A binder to this site on the DUF3850 domain-containing protein from Providencia faces a mixed chemical problem. Strands bearing nonpolar side chains and histidines lie between a helix and polar, partly acidic loops, so an antibody must cover hydrophobic surface while satisfying the polar groups around it. Every effect on binding described here is inferred from computed models of the complex, and neither structures nor outcomes are measured.

The target sequence is: MKNSETKNIQIGFDPAAPENVDYSISSHLVRHHDLKIAPKYFNRIISGEKTAEIRRNDRDFRSGDMMTLREFRSIIQTYPNHPAARYTGRTVGCCITDVVIVNEVFPDLLRGKPELVMLSFHVIHING

The starting antibody Fv is: VH: EVTLKESGPALVKPTQTLTLTCTFSGFSSSSGDVYVGWIRQPPGKALEWLANINLPDFKVYNPSLKNRLTISKDTSKNQVVLTMTNMDPVDTATYYCARIKTLFFAVWGQGTMVTVSS VL: DIQMTQSPSSLSASVGDRVTITCLASEDISSVLAWYQQKPGKAPKLLIYAASKLQSGVPSRFSGSGSGTDYTLTISSLQPEDFATYYCQQYRNYPLTFGGGTKVEIK

Predicted starting complex, target first:
């Protein structure tokens, strides 16, 4: 429940984790990101086919951070807040294993553009 | 190349505590963290999942063995340690450690046979 | 808990036969399933993940299919090195659970 130093980061574990998980060791401040993900990519993540995501670096993503990817069905991709858009209830918990700043890899293509990161991750648990 | 090897006693008496060590190699810091699970197999029987360690602070145990299992990681030695208390003859099995990908077991150690008898 | 029921428990087949092994989950596992091969005295080896994705280095005669609760491992033309026990495993939710195994024996 403790807030992080960066906007949109929550400290703590997803309470949907199995009841036999040892939370006492995990009570340290763990940076936690809550993100939407489209059903197509959600399915590839839970299967193990997809192990990386490209995102705007709109928060301070770091290796070792936890993230919850919440499956979100958007009616119109350009209108993510459309009233008919819905969370499906499925989630996947992941640990970020690496962060690559894409703009530093392709500076000639991305100079002056919004900062993009590639997040490599490992699935911890699947819910819903 | 990822490799894992189990070590521990071949014989344990009932009520004693079993300590098994998984020594691993082939992991790099740039490829992410070590995620290791333990699985056992009684002679002639099916595989049974025991525990996973995904981060030093995140551990998951088979609820059927609740309070008997403890898993830990020693990063300075590239080891994962499993402790199982109050051993019984029904716990006689081959014990494996394995590298986890997603939540399946991508690379397995050779296994170590543990017999529990008086 | 998600229970995995594997059938048959054993089968006899000849080299060249098409072999099919079935795994039934007690609830929808959304193709979040792996298959393993285990030869006597050896550790299991991953064959297939995501129900249908072949692990690197696994021969193309192995294939996986299915969805929802019903999954199948197929060996299109059985080879001498394929006589082994095969296990399915769901990884949709904890606790992680395996099928009971299918022993494929020489006929």
């Amino acid at each position: 429940m403790k807030n992080s130093e960066t906007k949109n980061i929550q400290i703590g574990f997803d309470p949907a984790a199995p009841e036999n998980v040892d939370y006492s060791i995990s009570s340290h401040l763990v940076r936690h990101h809550d993100l939407k993900i489209a059903p197509k990519y959600f399915n590839r993540i839970i299967s193990g086919e997809k192990t990386a995501e490209i995102r705007r670096n709109d928060r301070d993503f770091r290796s070792g951070d936890m993230m919850t990817l919440r499956e979100f069905r958007s009616i119109i991709q350009t209108y993510p807040n459309h009233p008919a858009a819905r969370y499906t209830g499925r989630t996947v918990g992941c640990c970020i294993t690496d962060v690559v700043i894409v703009n530093e890899v392709f500076p000639d293509l991305l100079r002056g553009k919004p900062e993009l990161v590639m997040l490599s991750f490992h699935v911890i648990h699947i819910n819903g | 190349e990822v490799t894992l090897k189990e070590s521990g006693p071949a014989l344990v008496k009932p009520t004693q505590t079993l300590t098994l060590t998984c020594t691993f190699s082939g992991f790099s810091s740039s490829s992410g963290d070590v995620y290791v699970g333990w699985i056992r197999q009684p002679p002639g029987k099916a595989l049974e999942w025991l525990a996973n360690i995904n981060l030093p602070d995140f551990k998951v145990y088979n609820p059927s063995l609740k309070n008997r299992l403890t898993i830990s990681k020693d990063t300075s030695k590239n080891q994962v340690v499993l402790t199982m208390t109050n051993m019984d003859p029904v716990d006689t099995a081959t014990y494996y450690c394995a590298r986890i990908k997603t939540l399946f077991f991508a690379v397995w150690g050779q296994g170590t046979m543990v017999t529990v008898s008086s | 808990d998600i229970q995995m029921t594997q059938s048959p428990s054993s089968l006899s087949a000849s080299v060249g036969d098409r072999v099919t092994i079935t795994c039934l989950a007690s609830e929808d596992i959304s193709s979040v399933l792996a298959w393993y091969q285990q030869k006597p005295g050896k550790a299991p080896k991953l064959l297939i993940y995501a129900a249908s994705k072949l692990q690197s280095g696994v021969p193309s005669r192995f294939s996986g299919s299915g969805s929802g609760t019903d999954y199948t491992l197929t060996i299109s033309s059985l080879q001498p090195e394929d006589f082994a026990t095969y296990y399915c495993q769901q990884y949709r939710n904890y606790p992680l659970t395996f099928g009971g195994g299918t022993k494929v024996e020489i006929k």

Numbering runs sequentially along each chain and follows no antibody scheme. Binder residues are marked heavy-chain or light-chain, and unmarked residue numbers belong to the target. Each mutant is made from the best design so far and compared with it.

The first mutant combines heavy-chain T102I with light-chain N93R. The threonine rests against G48 and V123, while the asparagine only grazes I126 and N127. The pair is computed to be strongly unfavorable. No reliable binding arrangement emerges, and this mutant alone cannot show which substitution is responsible.

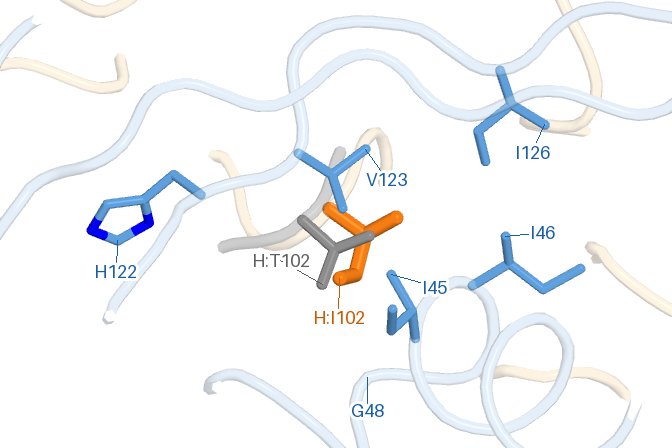
Heavy-chain T102I near G48 and V123, with the old side chain gray, the new one orange and target residues blue. Throughout, dashed lines are the polar contacts of just the one model drawn; the text follows the consensus of the predictions, so the two can differ.

Heavy-chain V60L is paired with light-chain Y94I. The valine contacts V21, and the tyrosine lies against P18 and H125 while hydrogen-bonding to the I124 backbone. Together the substitutions are computed to be highly unfavorable, leaving no dependable model of the complex. Loss of the tyrosine's ring and hydroxyl is a plausible cause, although the longer leucine may contribute.

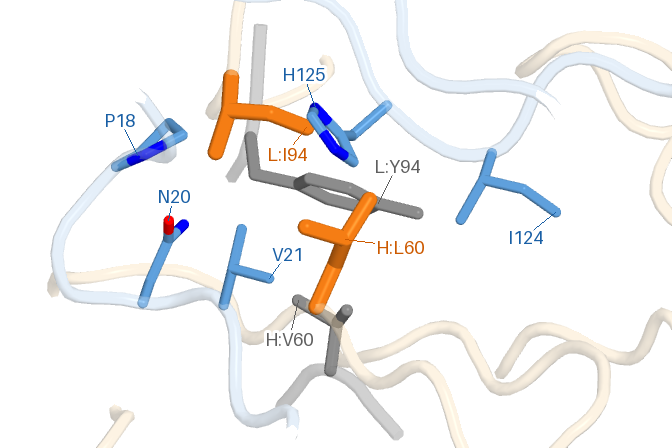
Heavy-chain V60L and light-chain Y94I, with P18, V21, I124 and H125.

Two aromatic residues change in the mutant carrying heavy-chain F58W and light-chain Y91L. The phenylalanine touches V21 and I124, and the tyrosine sits against S47 and hydrogen-bonds to its backbone. The computed effect is very unfavorable, and the antibody cannot be placed with confidence. Tryptophan may be too bulky, and leucine's side chain cannot hydrogen-bond, but the two effects are not separated.

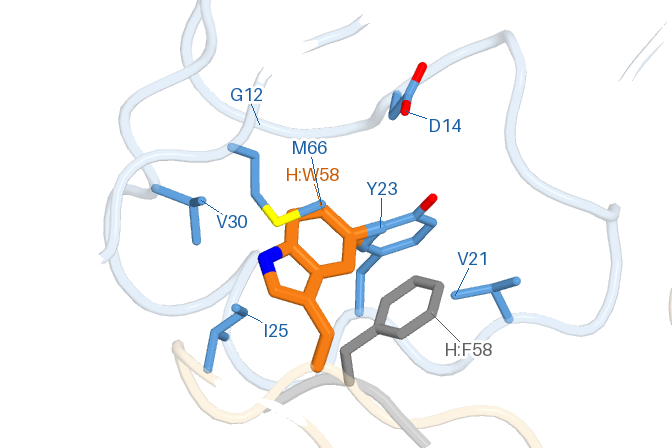
Heavy-chain F58W among D14, V21, Y23, I25 and M66.

Light-chain Y94V alone replaces the tyrosine that meets P18, H125 and the I124 backbone. It is computed to be strongly unfavorable and yields no credible complex. A short, β-branched side chain probably cannot reach the surface that the ring covers, which could also account for the earlier isoleucine result at this position.

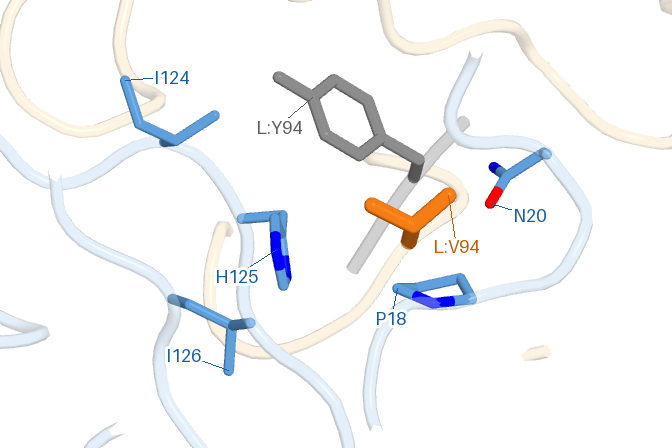
Light-chain Y94V beside P18, I124 and H125.

Heavy-chain T102I is next made by itself, replacing the threonine that touches G48 and V123. This is computed to be unfavorable by a wide margin, again without a trustworthy structure, so it suffices to explain the first mutant. Isoleucine puts an ethyl group in place of threonine's hydroxyl, suggesting that the position is either tight or in need of polarity.

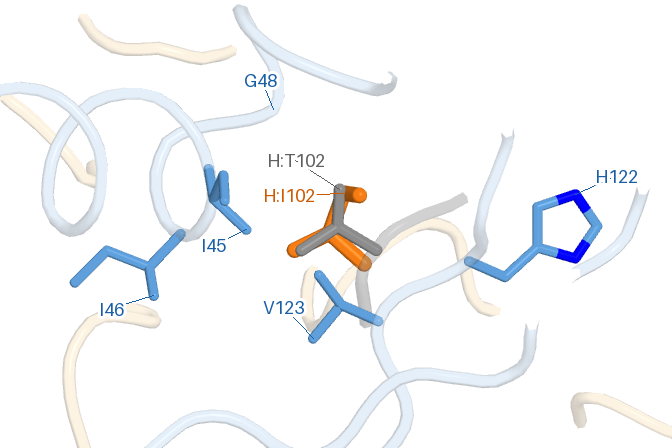
Heavy-chain T102I with I45, I46, G48, H122 and V123.

Light-chain R92L replaces an arginine that leans on I126, hydrogen-bonds to the G128 backbone and lies near R90. The substitution is computed to be favorable and is carried forward. Leucine settles against G128, and light-chain N93 now supplies a hydrogen bond to that backbone. The likely benefit is relief of repulsion between two positive charges while the backbone keeps a polar partner.

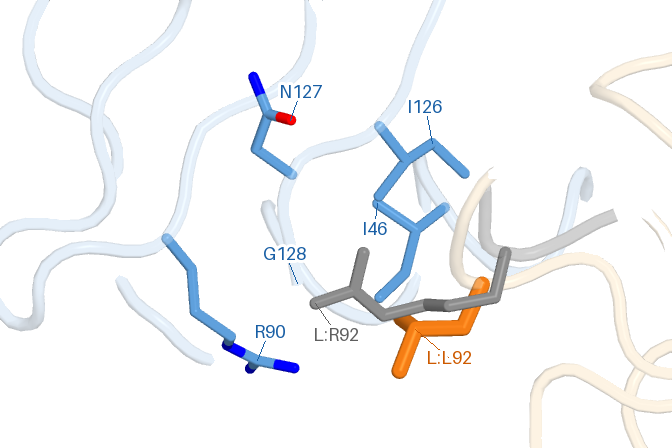
Light-chain R92L near R90, I126 and G128.

Heavy-chain V34F and heavy-chain F58Y are introduced together. The valine has no persistent contact with the target, whereas the original phenylalanine touches V21, Y23, I124 and H125 in this background. The combination is computed to be favorable, and both substitutions are kept. The new phenylalanine merely brushes H122, while the tyrosine hydrogen-bonds to D14 and contacts Y23, I25, M66 and I124. Nearby, heavy-chain K59 shifts its backbone pairing from D22 to S24. A ring with a polar tip seems suited to this mixed surface, though neither substitution can be credited alone.

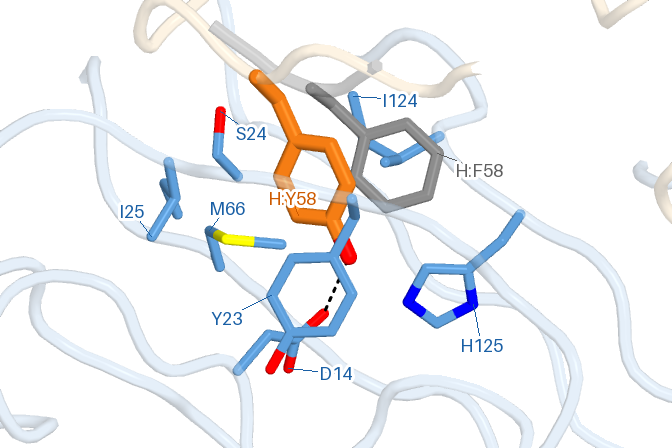
Heavy-chain F58Y with D14, Y23, I25, M66 and I124.

Light-chain S30H and light-chain A50L enlarge two small residues, a serine in marginal contact with R90 and an alanine resting on S47. This mutant is computed to be highly unfavorable, and no convincing complex is obtained. Leucine may crowd the helix at S47, or histidine may sit poorly beside R90, but neither is tested separately.

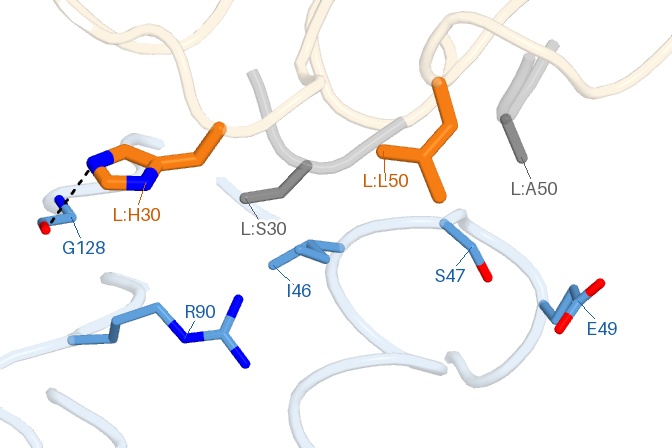
Light-chain A50L and light-chain S30H, with I46, S47, E49 and R90.

In CDR-H2, heavy-chain P56F replaces a proline lying against V30, M66 and C95. The computed result is favorable, and this mutant becomes the best design so far. Phenylalanine covers S63, G64 and C95. Heavy-chain Y58 trades its hydrogen bond with D14 for one to the G64 backbone, and heavy-chain N54 gains one to H122. The broad ring probably fits the surface left open by glycine, and its neighbors may benefit from the adjustment.

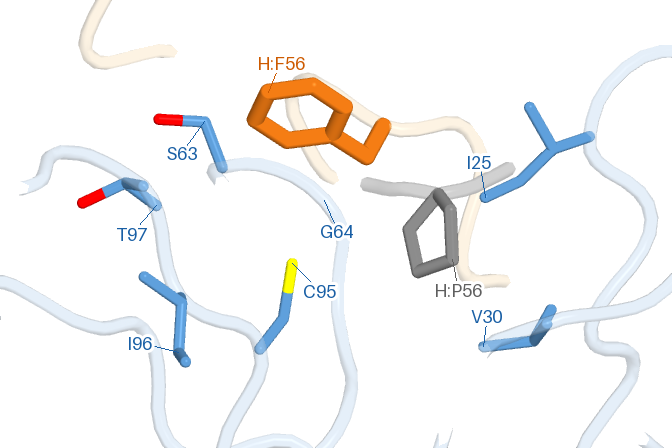
Heavy-chain P56F with V30, S63, G64 and C95.

Heavy-chain F56V then exchanges the ring over S63, G64 and C95 for a smaller hydrophobic group. The substitution is computed to be strongly unfavorable. Valine touches G64 and T97 instead, and several contacts elsewhere are gained or lost. Hydrophobicity alone appears insufficient here, perhaps because a β-branched side chain cannot spread across the strands as a ring does.

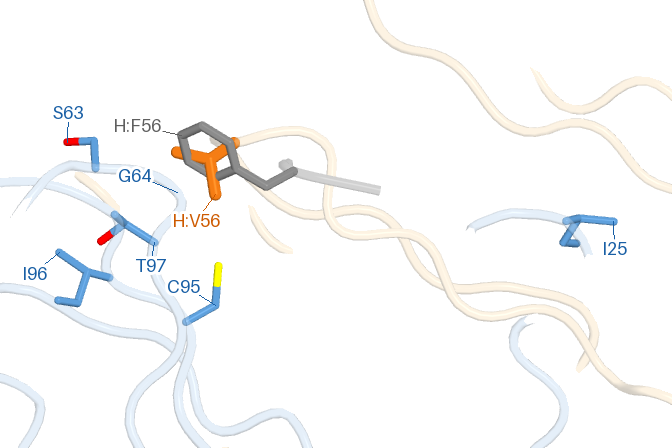
Heavy-chain F56V near S63, G64, C95 and T97.

Heavy-chain D33S removes an acidic side chain that only just reaches H122. The computed effect is essentially neutral, and the substitution is not retained. Serine makes no lasting contact with the target, while a few interactions along the loop from E19 to D22 change. The aspartate's charge probably contributes little.

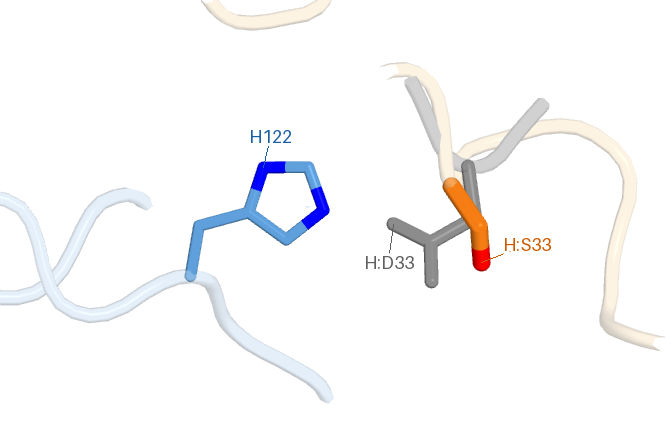
Heavy-chain D33S beside H122.

Light-chain L92F is combined with light-chain Y94L. The existing leucine rests on G128, and the tyrosine contacts I124 and H125 and hydrogen-bonds to the I124 backbone. The pair is computed to make little difference, so the best design so far stands. Phenylalanine reaches I46 as well as G128, while the new leucine keeps only the H125 contact. Leucine branches farther from the backbone than valine or isoleucine and may fit where they do not, although a gain from the phenylalanine could be masking a loss.

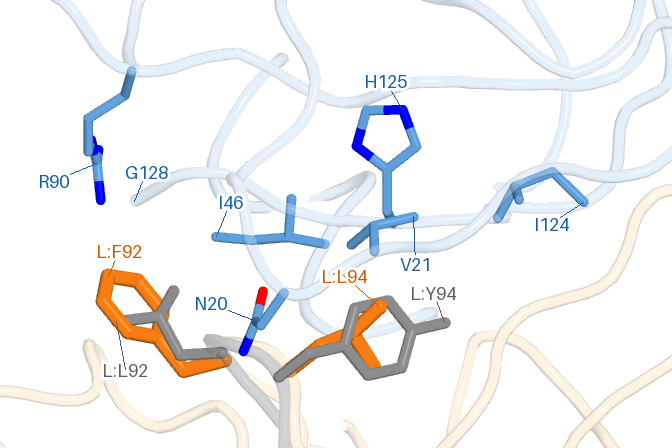
Light-chain Y94L and light-chain L92F, with I46, I124, H125 and G128.

Heavy-chain F56S puts a small polar residue in place of the phenylalanine on S63, G64 and C95. It is computed to be unfavorable, though less so than valine. Serine hydrogen-bonds to the G64 backbone, while heavy-chain Y58 loses its own bond there and its contact with C95. The serine's bond may partly offset the missing ring, a compensation unavailable to valine.

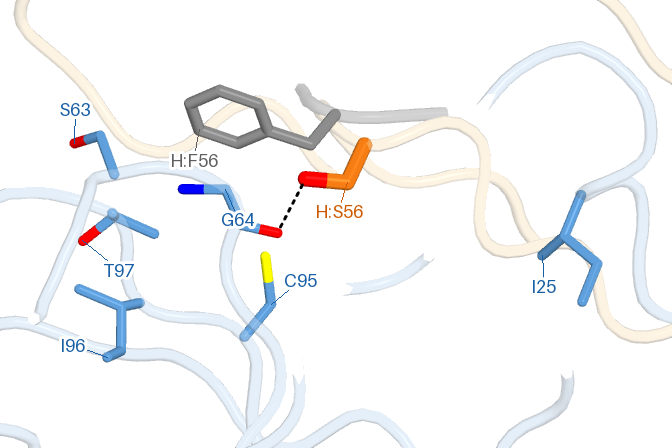
Heavy-chain F56S with S63, G64 and C95.

The neighboring substitution, heavy-chain D57S, alters an aspartate that skims D22, S24 and I25. Computed to be neither favorable nor unfavorable, it is set aside. Serine retains only a faint contact with S24, consistent with a peripheral position where charge matters little.

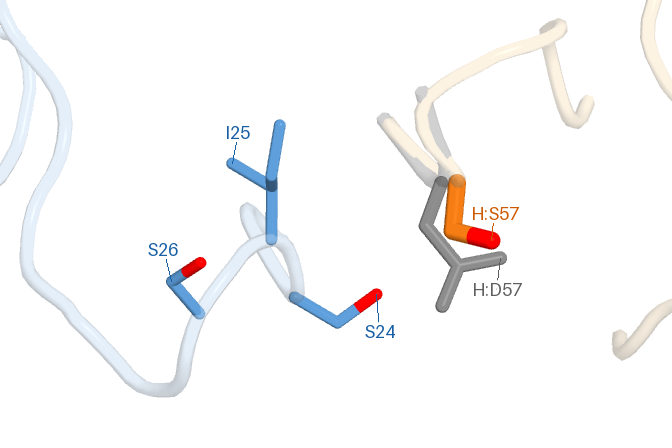
Heavy-chain D57S near S24, I25 and S26.

Light-chain Y49T changes a framework tyrosine that lightly touches S47 and G48. The outcome is computed to be about neutral, and the tyrosine stays. Threonine lies against S47 and hydrogen-bonds to its backbone, and heavy-chain K101 gains a bond to the G48 backbone. Meanwhile, CDR-H2 loses contacts with N20, D22 and I124, so the gains and losses may cancel.

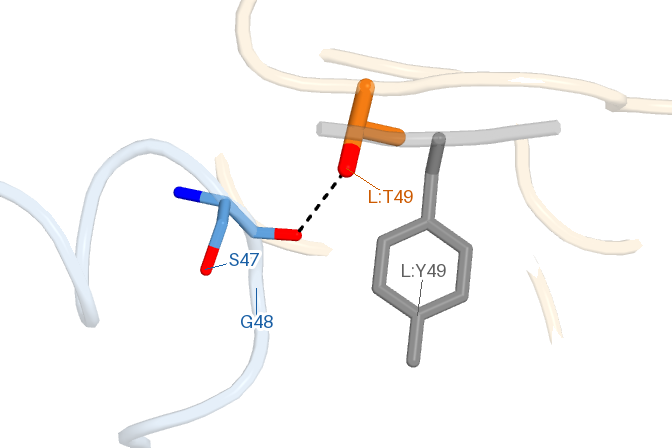
Light-chain Y49T beside S47 and G48.

The best design overall carries light-chain R92L together with heavy-chain V34F, F58Y and P56F. It is computed to be far more favorable than the starting antibody, and its interface is predicted with confidence.

Its sequence is: VH: EVTLKESGPALVKPTQTLTLTCTFSGFSSSSGDFYVGWIRQPPGKALEWLANINLFDYKVYNPSLKNRLTISKDTSKNQVVLTMTNMDPVDTATYYCARIKTLFFAVWGQGTMVTVSS VL: DIQMTQSPSSLSASVGDRVTITCLASEDISSVLAWYQQKPGKAPKLLIYAASKLQSGVPSRFSGSGSGTDYTLTISSLQPEDFATYYCQQYLNYPLTFGGGTKVEIK

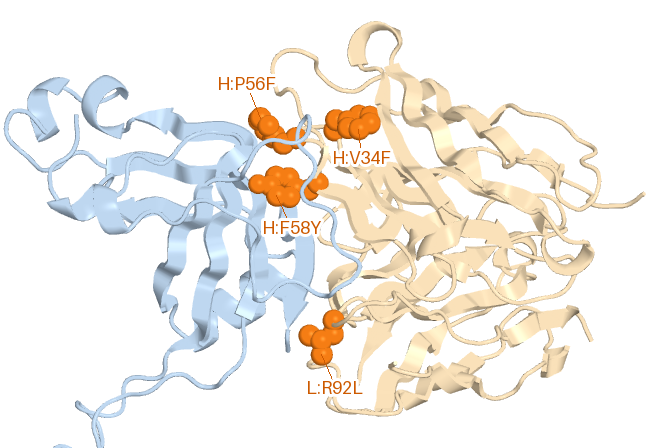
The final complex, with the target pale blue, the antibody pale orange and the side chains that differ from the start as orange spheres.

For this target, the predictions favor an aromatic CDR-H2 surface against the strands: heavy-chain F56 over S63, G64 and C95, and heavy-chain Y58 among Y23, M66 and I124, with a hydrogen bond to the G64 backbone. Heavy-chain K59 and Y61 add backbone pairing with the target's D22 and N20. Small, polar heavy-chain T102 suits the space at G48 and V123. Light-chain Y91 and Y94 each combine ring contacts with a hydrogen bond to the target backbone, at S47 and I124 respectively, and an uncharged, hydrophobic residue is preferred at light-chain position 92.

The models argue against a positive charge at that position near R90, isoleucine at heavy-chain position 102, small side chains at heavy-chain position 56 and β-branched ones at light-chain position 94. Tryptophan at heavy-chain position 58, leucine at light-chain position 91 and larger residues at light-chain positions 30 and 50 also warrant caution, although the evidence comes only from paired substitutions.